A binder for this site on a Bacteroidota glycosyltransferase had to meet a chemically mixed surface, where aromatic and aliphatic side chains lay beside exposed backbone groups and charged helical residues. All structures and binding effects here were computed rather than measured, and they may be mistaken.

Target sequence: MTKKAKRALIIFVRNPEKGKVKTRLAKTLGEDQALAIYKALLAKTRTVAEGVDALRLLFYSVQVREDDDWPGSKFEKRQQQGNDLGERMAHAFEVALNLADAAIIVGSDIAQINTSIIEQAFAKLSSHDYVIGPALDGGYYLLGMKRPSPELFRGMEWSTNQVAKITQERILETGGTLAFAPTLSDIDFAEDWEKHGWEI

Starting minibinder, 78 residues: QKTLAEYDKEAEALFAKMQKLPKEEAKKYLPDVIELLEKMLAENEVGDKALELAQFVKFRFNDPKAQDVSKRYLRKAQ

Computed backbone of the complex, before any changes:
């Protein structure tokens, strides 16, 4: 007999390796500072996620790490699966929605993320089919749903500023209802960190 | 003279209605959105439902006036 949790929080992280994370930051600040900033964002995301009342599913881009700062007692660790970001997110939602009634995915690039934002997004799923948290760059830092929706990810041009717009259009075209979390800035350039970061 | 709560209730109603309509039918409500958000900007009223409406309009429609007022409203909250 399998019992579903009420909520699953999906967290996408990249393994923190010098030269392989925050490459745009590295161009102006150097690889050491870019890595330090990404590690700071990971620590913030971990603390925020620990405060969310949900089953926590941590998906690594490269390799699951049992011996890192993410405690296995609080995070179920998994490998991202798929050939592109869309396939990886679709797979993560399939896993999460097999385990829970509602799922929200967050990335690890938002300095302004906090537990309240995620909790309020889950609350909106009680009365809406989807919730989206747009990023200023035209992507999203948060997406939530109550059923597998691979059509939202198929054929997406992830490098464009159209991702949030197209996702919203796809949701509404299927007859789904949509709520919003706040629009936030991801940390991609030095001025983003200067504006929203902290001393590390 | 409307309170913040009365403005935000109007925003919530517009958002809910426009979501249920095909895009071309929903466009017919953009003048109402523009009027509402312009009044709220003029009165320095920032409401959670109006912010949600502004996000929805910004990310769904290409109307220049609706884009402009929505962007200004969202910046007001920052």
């Amino acid at each position: 007999m399998t019992k579903k949790a009420k909520r699953a929080l999906i967290i996408f992280v990249r393994n923190p390796e010098k030269g392989k994370v925050k490459t745009r930051l590295a161009k102006t600040l150097g690889e050491d500072q870019a890595l330090a900033i990404y590690k700071a964002l990971l620590a913030k995301t971990r603390t925020v996620a620990e405060g969310v009342d949900a089953l926590r599913l941590l998906f690594y881009s490269v390799q699951v790490r049992e011996d890192d700062d993410w405690p296995g007692s609080k995070f179920e660790k998994r490998q991202q699966q798929g050939n592109d970001l869309g396939e990886r997110m679709a797979h993560a939602f399939e896993v999460a929605l097999n385990l829970a009634d509602a799922a929200i995915i967050v990335g690890s690039d938002i300095a302004q993320i906090n537990t309240s934002i995620i909790e309020q997004a889950f609350a909106k799923l009680s009365s809406h089919d989807y919730v989206i948290g747009p990023a200023l760059d035209g992507g999203y830092y948060l997406l939530g749903m109550k059923r597998p929706s691979p059509e939202l990810f198929r054929g997406m041009e992830w490098s464009t500023n159209q991702v949030a717009k197209i996702t919203q259009e796809r949701i509404l075209e299927t007859g789904g209802t949509l709520a919003f979390a706040p629009t936030l800035s991801d940390i991609d350039f030095a001025e983003d960190w200067e504006k929203h970061g902290w001393e590390i | 003279q409307k309170t913040l709560a009365e403005y935000d209730k109007e925003a919530e109603a517009l958002f809910a209605k426009m979501q249920k309509l095909p895009k071309e039918e929903a466009k017919k409500y953009l003048p109402d959105v523009i009027e509402l958000l312009e009044k709220m900007l003029a009165e320095n009223e920032v409401g959670d439902k109006a912010l949600e409406l502004a996000q929805f309009v910004k990310f769904r429609f290409n109307d220049p006036k609706a884009q402009d007022v929505s962007k200004r409203y969202l910046r007001k909250a920052q």

Helix 3 of the binder presented E52, Q55, F56, F59 and R60 to the surface around target F180 and L172. Binder F15 and Q19 joined from helix 1, and K23 in helix 2 formed a salt bridge with target E169. Each design was made from the parent sequence, meaning the best one up to that point.

The paired swaps E52F and F56L were predicted to destabilize the complex severely. In the parent sequence, E52 formed a salt bridge with target K124 and a hydrogen bond to the F180 backbone, while binder F56 rested against target L172 and F180. The variant could not be placed reliably, and neither swap could be singled out as the cause.

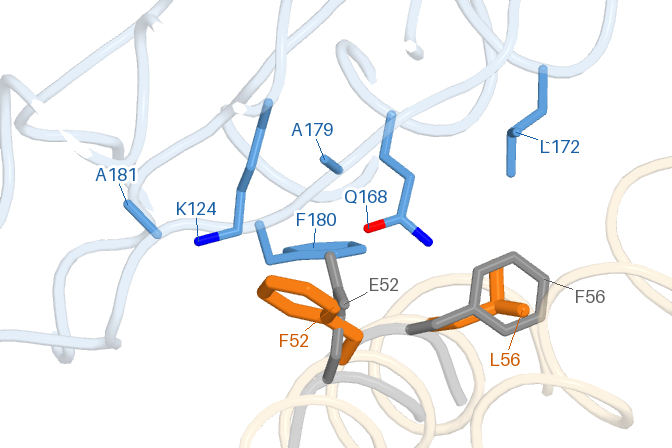
E52F and F56L near target K124, L172 and F180, with old side chains in gray, new ones in orange and target residues in blue. Each close-up shows one of several predicted models, with close polar atoms joined by dashes; the description keeps to bonds found in a majority of the models.

Carrying Q55I and N62W, the design was expected to bind far more weakly than the parent sequence. Q55 had hydrogen-bonded to target T183 and the A181 backbone, whereas the binder's loop residue N62 only grazed target K165. An isoleucine side chain cannot make those bonds, but no dependable structure emerged, and the bulky tryptophan may also have contributed.

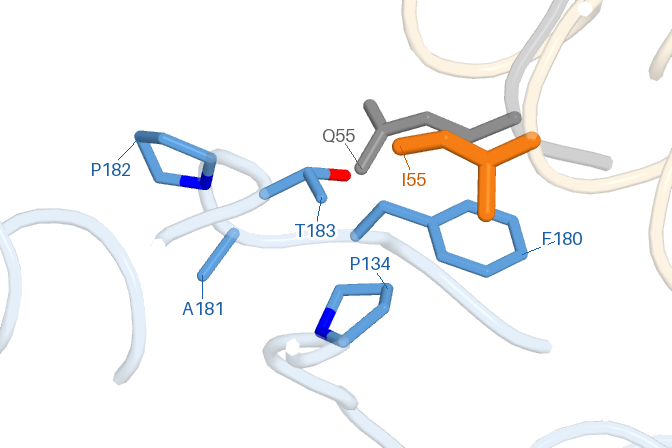
Q55I beside target F180, A181 and T183.

The computed effect of E52T with N62D on binding was roughly neutral. T52 still touched target F180 but lacked the backbone hydrogen bond and the K124 salt bridge, while D62 gained a salt bridge to target K165. Binder Q19 and F56 also lost some packing. Gains and losses may have cancelled, and neither swap was carried forward from this design.

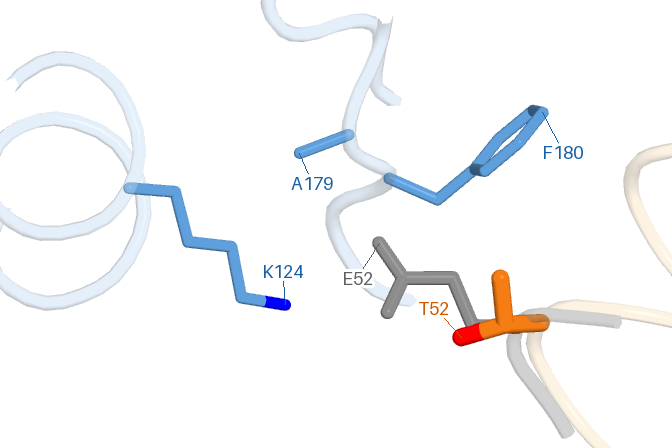
E52T with target K124, A179 and F180.

With Q19R and Q55M, predicted affinity fell sharply. Both glutamines had bonded to the target backbone, Q19 at L178 and Q55 at A181. Arginine is longer and charged, and the methionine side chain cannot donate a hydrogen bond, so either could have disturbed this pairing, although the new contacts remained uncertain.

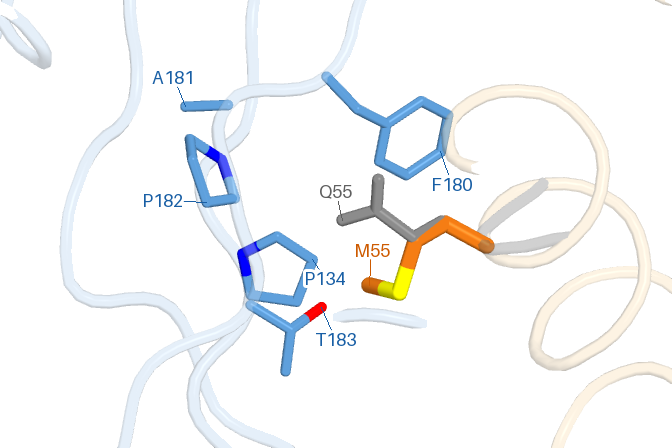
Q55M, laid onto the parent sequence's pose, near target F180, A181 and T183.

Modelled affinity after Q19V was reduced. Besides its backbone bond, Q19 had lain against target L172 and L178. The variant had no well-defined binding mode, but a short, branched, nonpolar valine probably lacked both the reach and the amide used here.

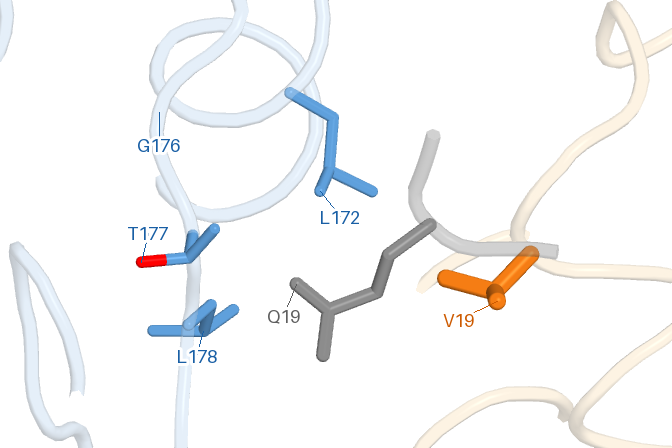
Q19V near target L172, T177 and L178.

Under Q55M and F59H, the computed affinity moved downward. The swaps removed the hydrogen-bonding amide of Q55 and put a more polar ring where F59 had met target P134 and A164. Without a trustworthy structure or either swap alone, their contributions could not be separated.

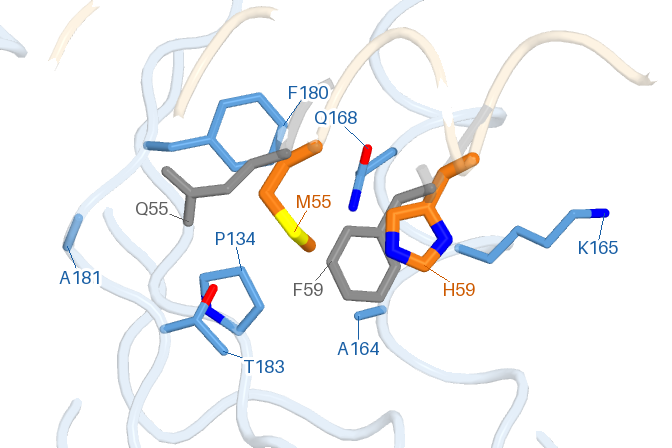
Q55M and F59H among target P134, A164, F180 and T183.

Q19L was predicted to destabilize the complex greatly. Leucine is close to glutamine in size and might have suited target L172 and L178, but its side chain cannot bond to the L178 backbone. Although the bound arrangement was unresolved, the result suggested that nonpolar bulk did not replace that bond.

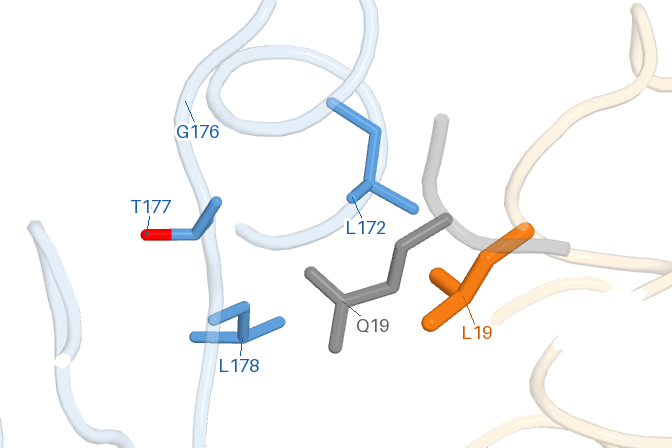
Q19L facing target L172, T177 and L178.

Carrying E45K and L74I, the design was expected to bind more strongly than the parent sequence. Loop position 45 made no persistent target contact with either charge. In helix 4, L74 had no steady contact, whereas I74 lightly touched target T183, and binder Q78 gained a hydrogen bond to the T183 backbone. The binder's C-terminal end may have settled closer, though neither swap could be credited alone. Both entered the parent sequence.

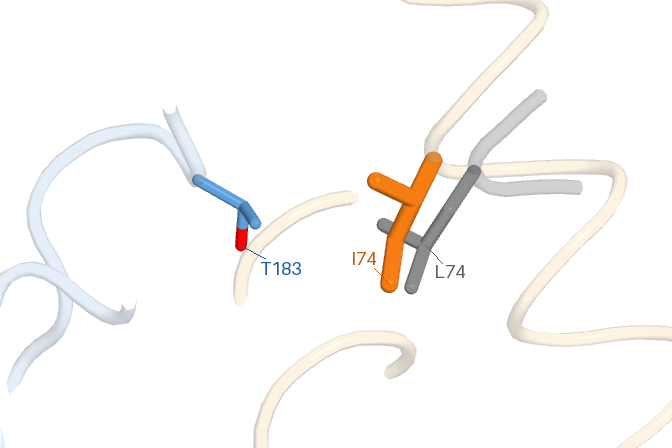
L74I next to target T183.

The predicted effect of Q19M on binding was detrimental. Methionine lay against target L172, T177 and L178 but lost the bond to the L178 backbone, and a hydrogen bond from the binder's F56 backbone to target Q168 also disappeared. Broader packing apparently did not repay the lost polar contacts, and Q19 was retained.

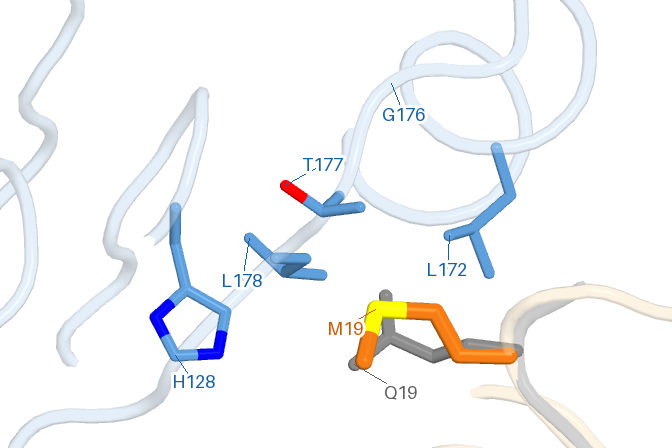
Q19M with target H128, L172, T177 and L178.

With R60N, modelled affinity fell steeply. In the parent sequence, R60 stretched along target Q168 and L172, which suggested a packing role for its long side chain. Asparagine was probably too short for this, although the variant gave no reliable structure to confirm it.

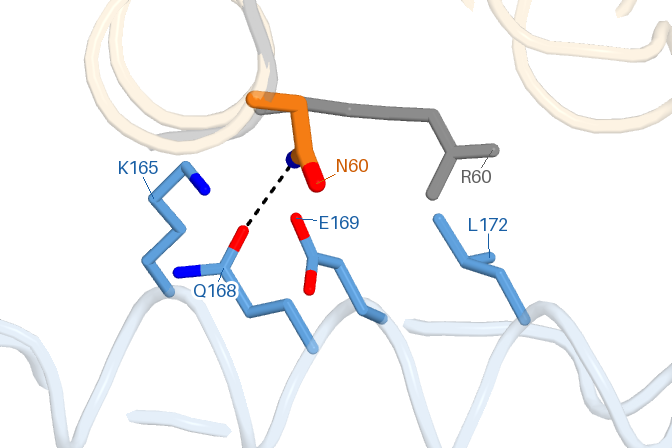
R60N near target Q168, E169 and L172.

Predicted affinity after Q19I and R60K was greatly reduced. Isoleucine removed the amide that bonded to target L178, while lysine kept the positive charge but lacked the flat guanidinium group of the arginine that had met target Q168 and L172. The binder's placement was uncertain, and the cost of lysine alone remained unknown.

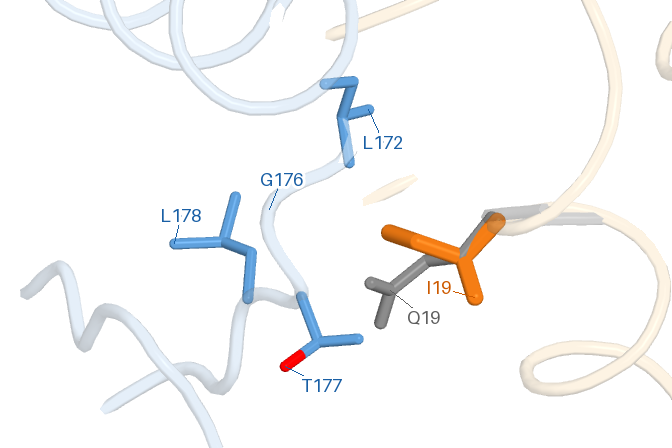
Q19I, superposed on the parent sequence's pose, beside target L172 and L178.

Under N62D alone, the computed affinity moved upward. Where asparagine had only brushed target K165, the similarly sized but negative aspartate formed a salt bridge, the likely source of the gain. This also suggested that E52T had offset a benefit in the earlier paired design, though the background differed. D62 joined K45 and I74 in the parent sequence.

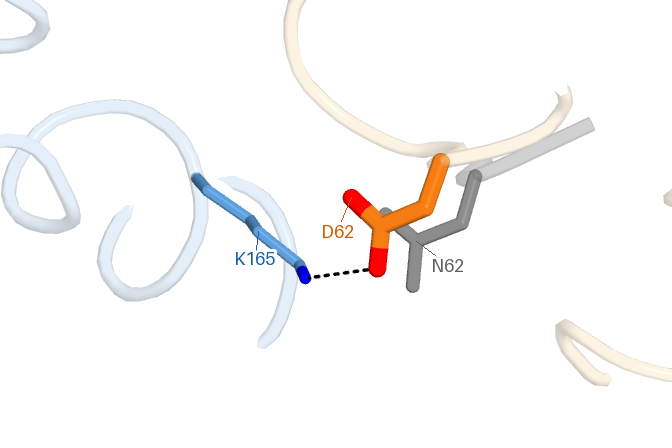
N62D opposite target K165.

F59L was predicted to stabilize the complex substantially. Phenylalanine had contacted target P134, A164 and T183, whereas leucine sat against A164, K165, Q168 and F180. Elsewhere, binder E52 gained packing with target F180, and binder K23 no longer lay near the like-charged target K165, although Q19 lost its packing with target L172 and L178. The smaller, branched side chain probably fitted between the target's helix and strand better than a flat ring. L59 was carried forward.

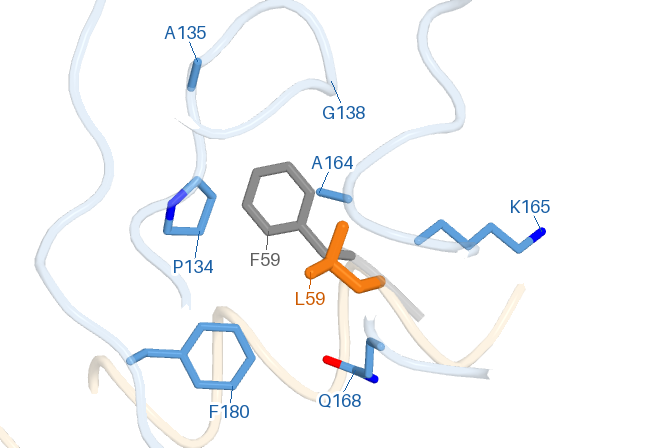
F59L among target P134, A164, K165, Q168 and F180.

Carrying L59Y, the design was expected to bind much more weakly than the parent sequence. Tyrosine touched target P134, A164 and K165 but gave up Q168 and F180, and binder F56 also lost its packing with target Q168. Like phenylalanine, it reached toward P134, supporting the inference that rings fitted this position less well. Leucine was kept.

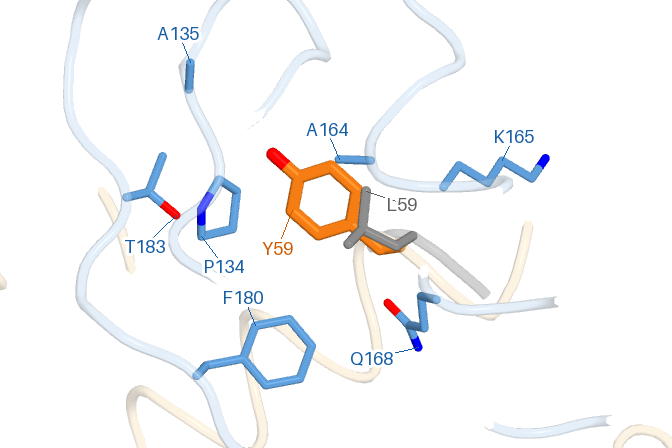
L59Y among target P134, A164, K165, Q168 and F180.

The modelled effect of Q1S on binding was about neutral. Neither residue at the binder's N-terminus held a lasting target contact. Binder Q55 lost its hydrogen bonding to target T183, a change that the contacts at position 1 did not explain. The swap was not adopted.

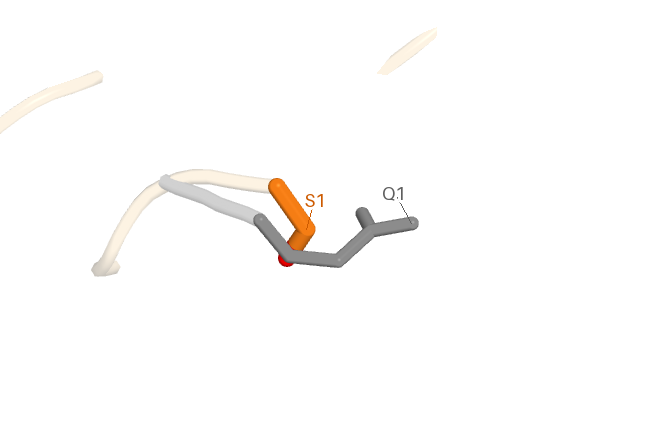
Q1S, with no target residue close enough to be drawn.

The best design combined E45K, F59L, N62D and L74I. It had a confidently modelled interface and was predicted to bind far better than the starting design.

Final sequence: QKTLAEYDKEAEALFAKMQKLPKEEAKKYLPDVIELLEKMLAENKVGDKALELAQFVKLRFDDPKAQDVSKRYIRKAQ

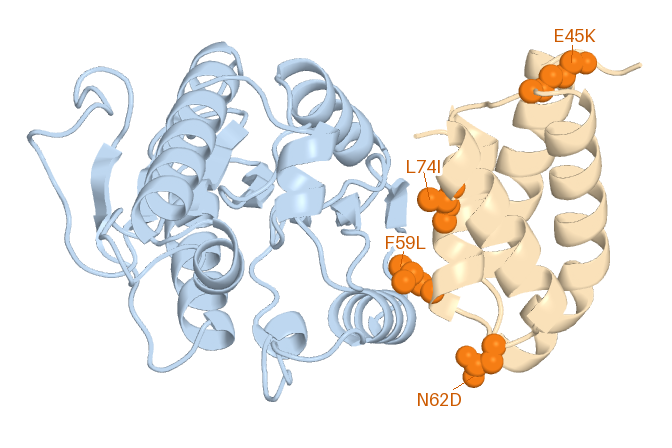
The final complex, with the target in pale blue, the binder in pale orange and side chains that differ from the start as orange spheres.

Overall, the predictions favored a binder that surrounded target F180 with F15, E52, Q55, F56 and L59 while hydrogen-bonding to the nearby target backbone. Glutamine was preferred at binder position 19, where it bonded to target L178. E52, paired with target K124, Q55, bonded to target A181 and T183, and the aromatic F56 also appeared worth keeping, although they were changed only in paired swaps. Along the target helix, the predictions favored a compact aliphatic leucine at binder position 59, a long arginine at 60 and a negative aspartate at 62 opposite target K165. K45 and I74 were favored as a pair, with I74 and Q78 meeting target T183. The predictions argued against nonpolar replacements for Q19, aromatic rings at 59 and a short side chain at 60.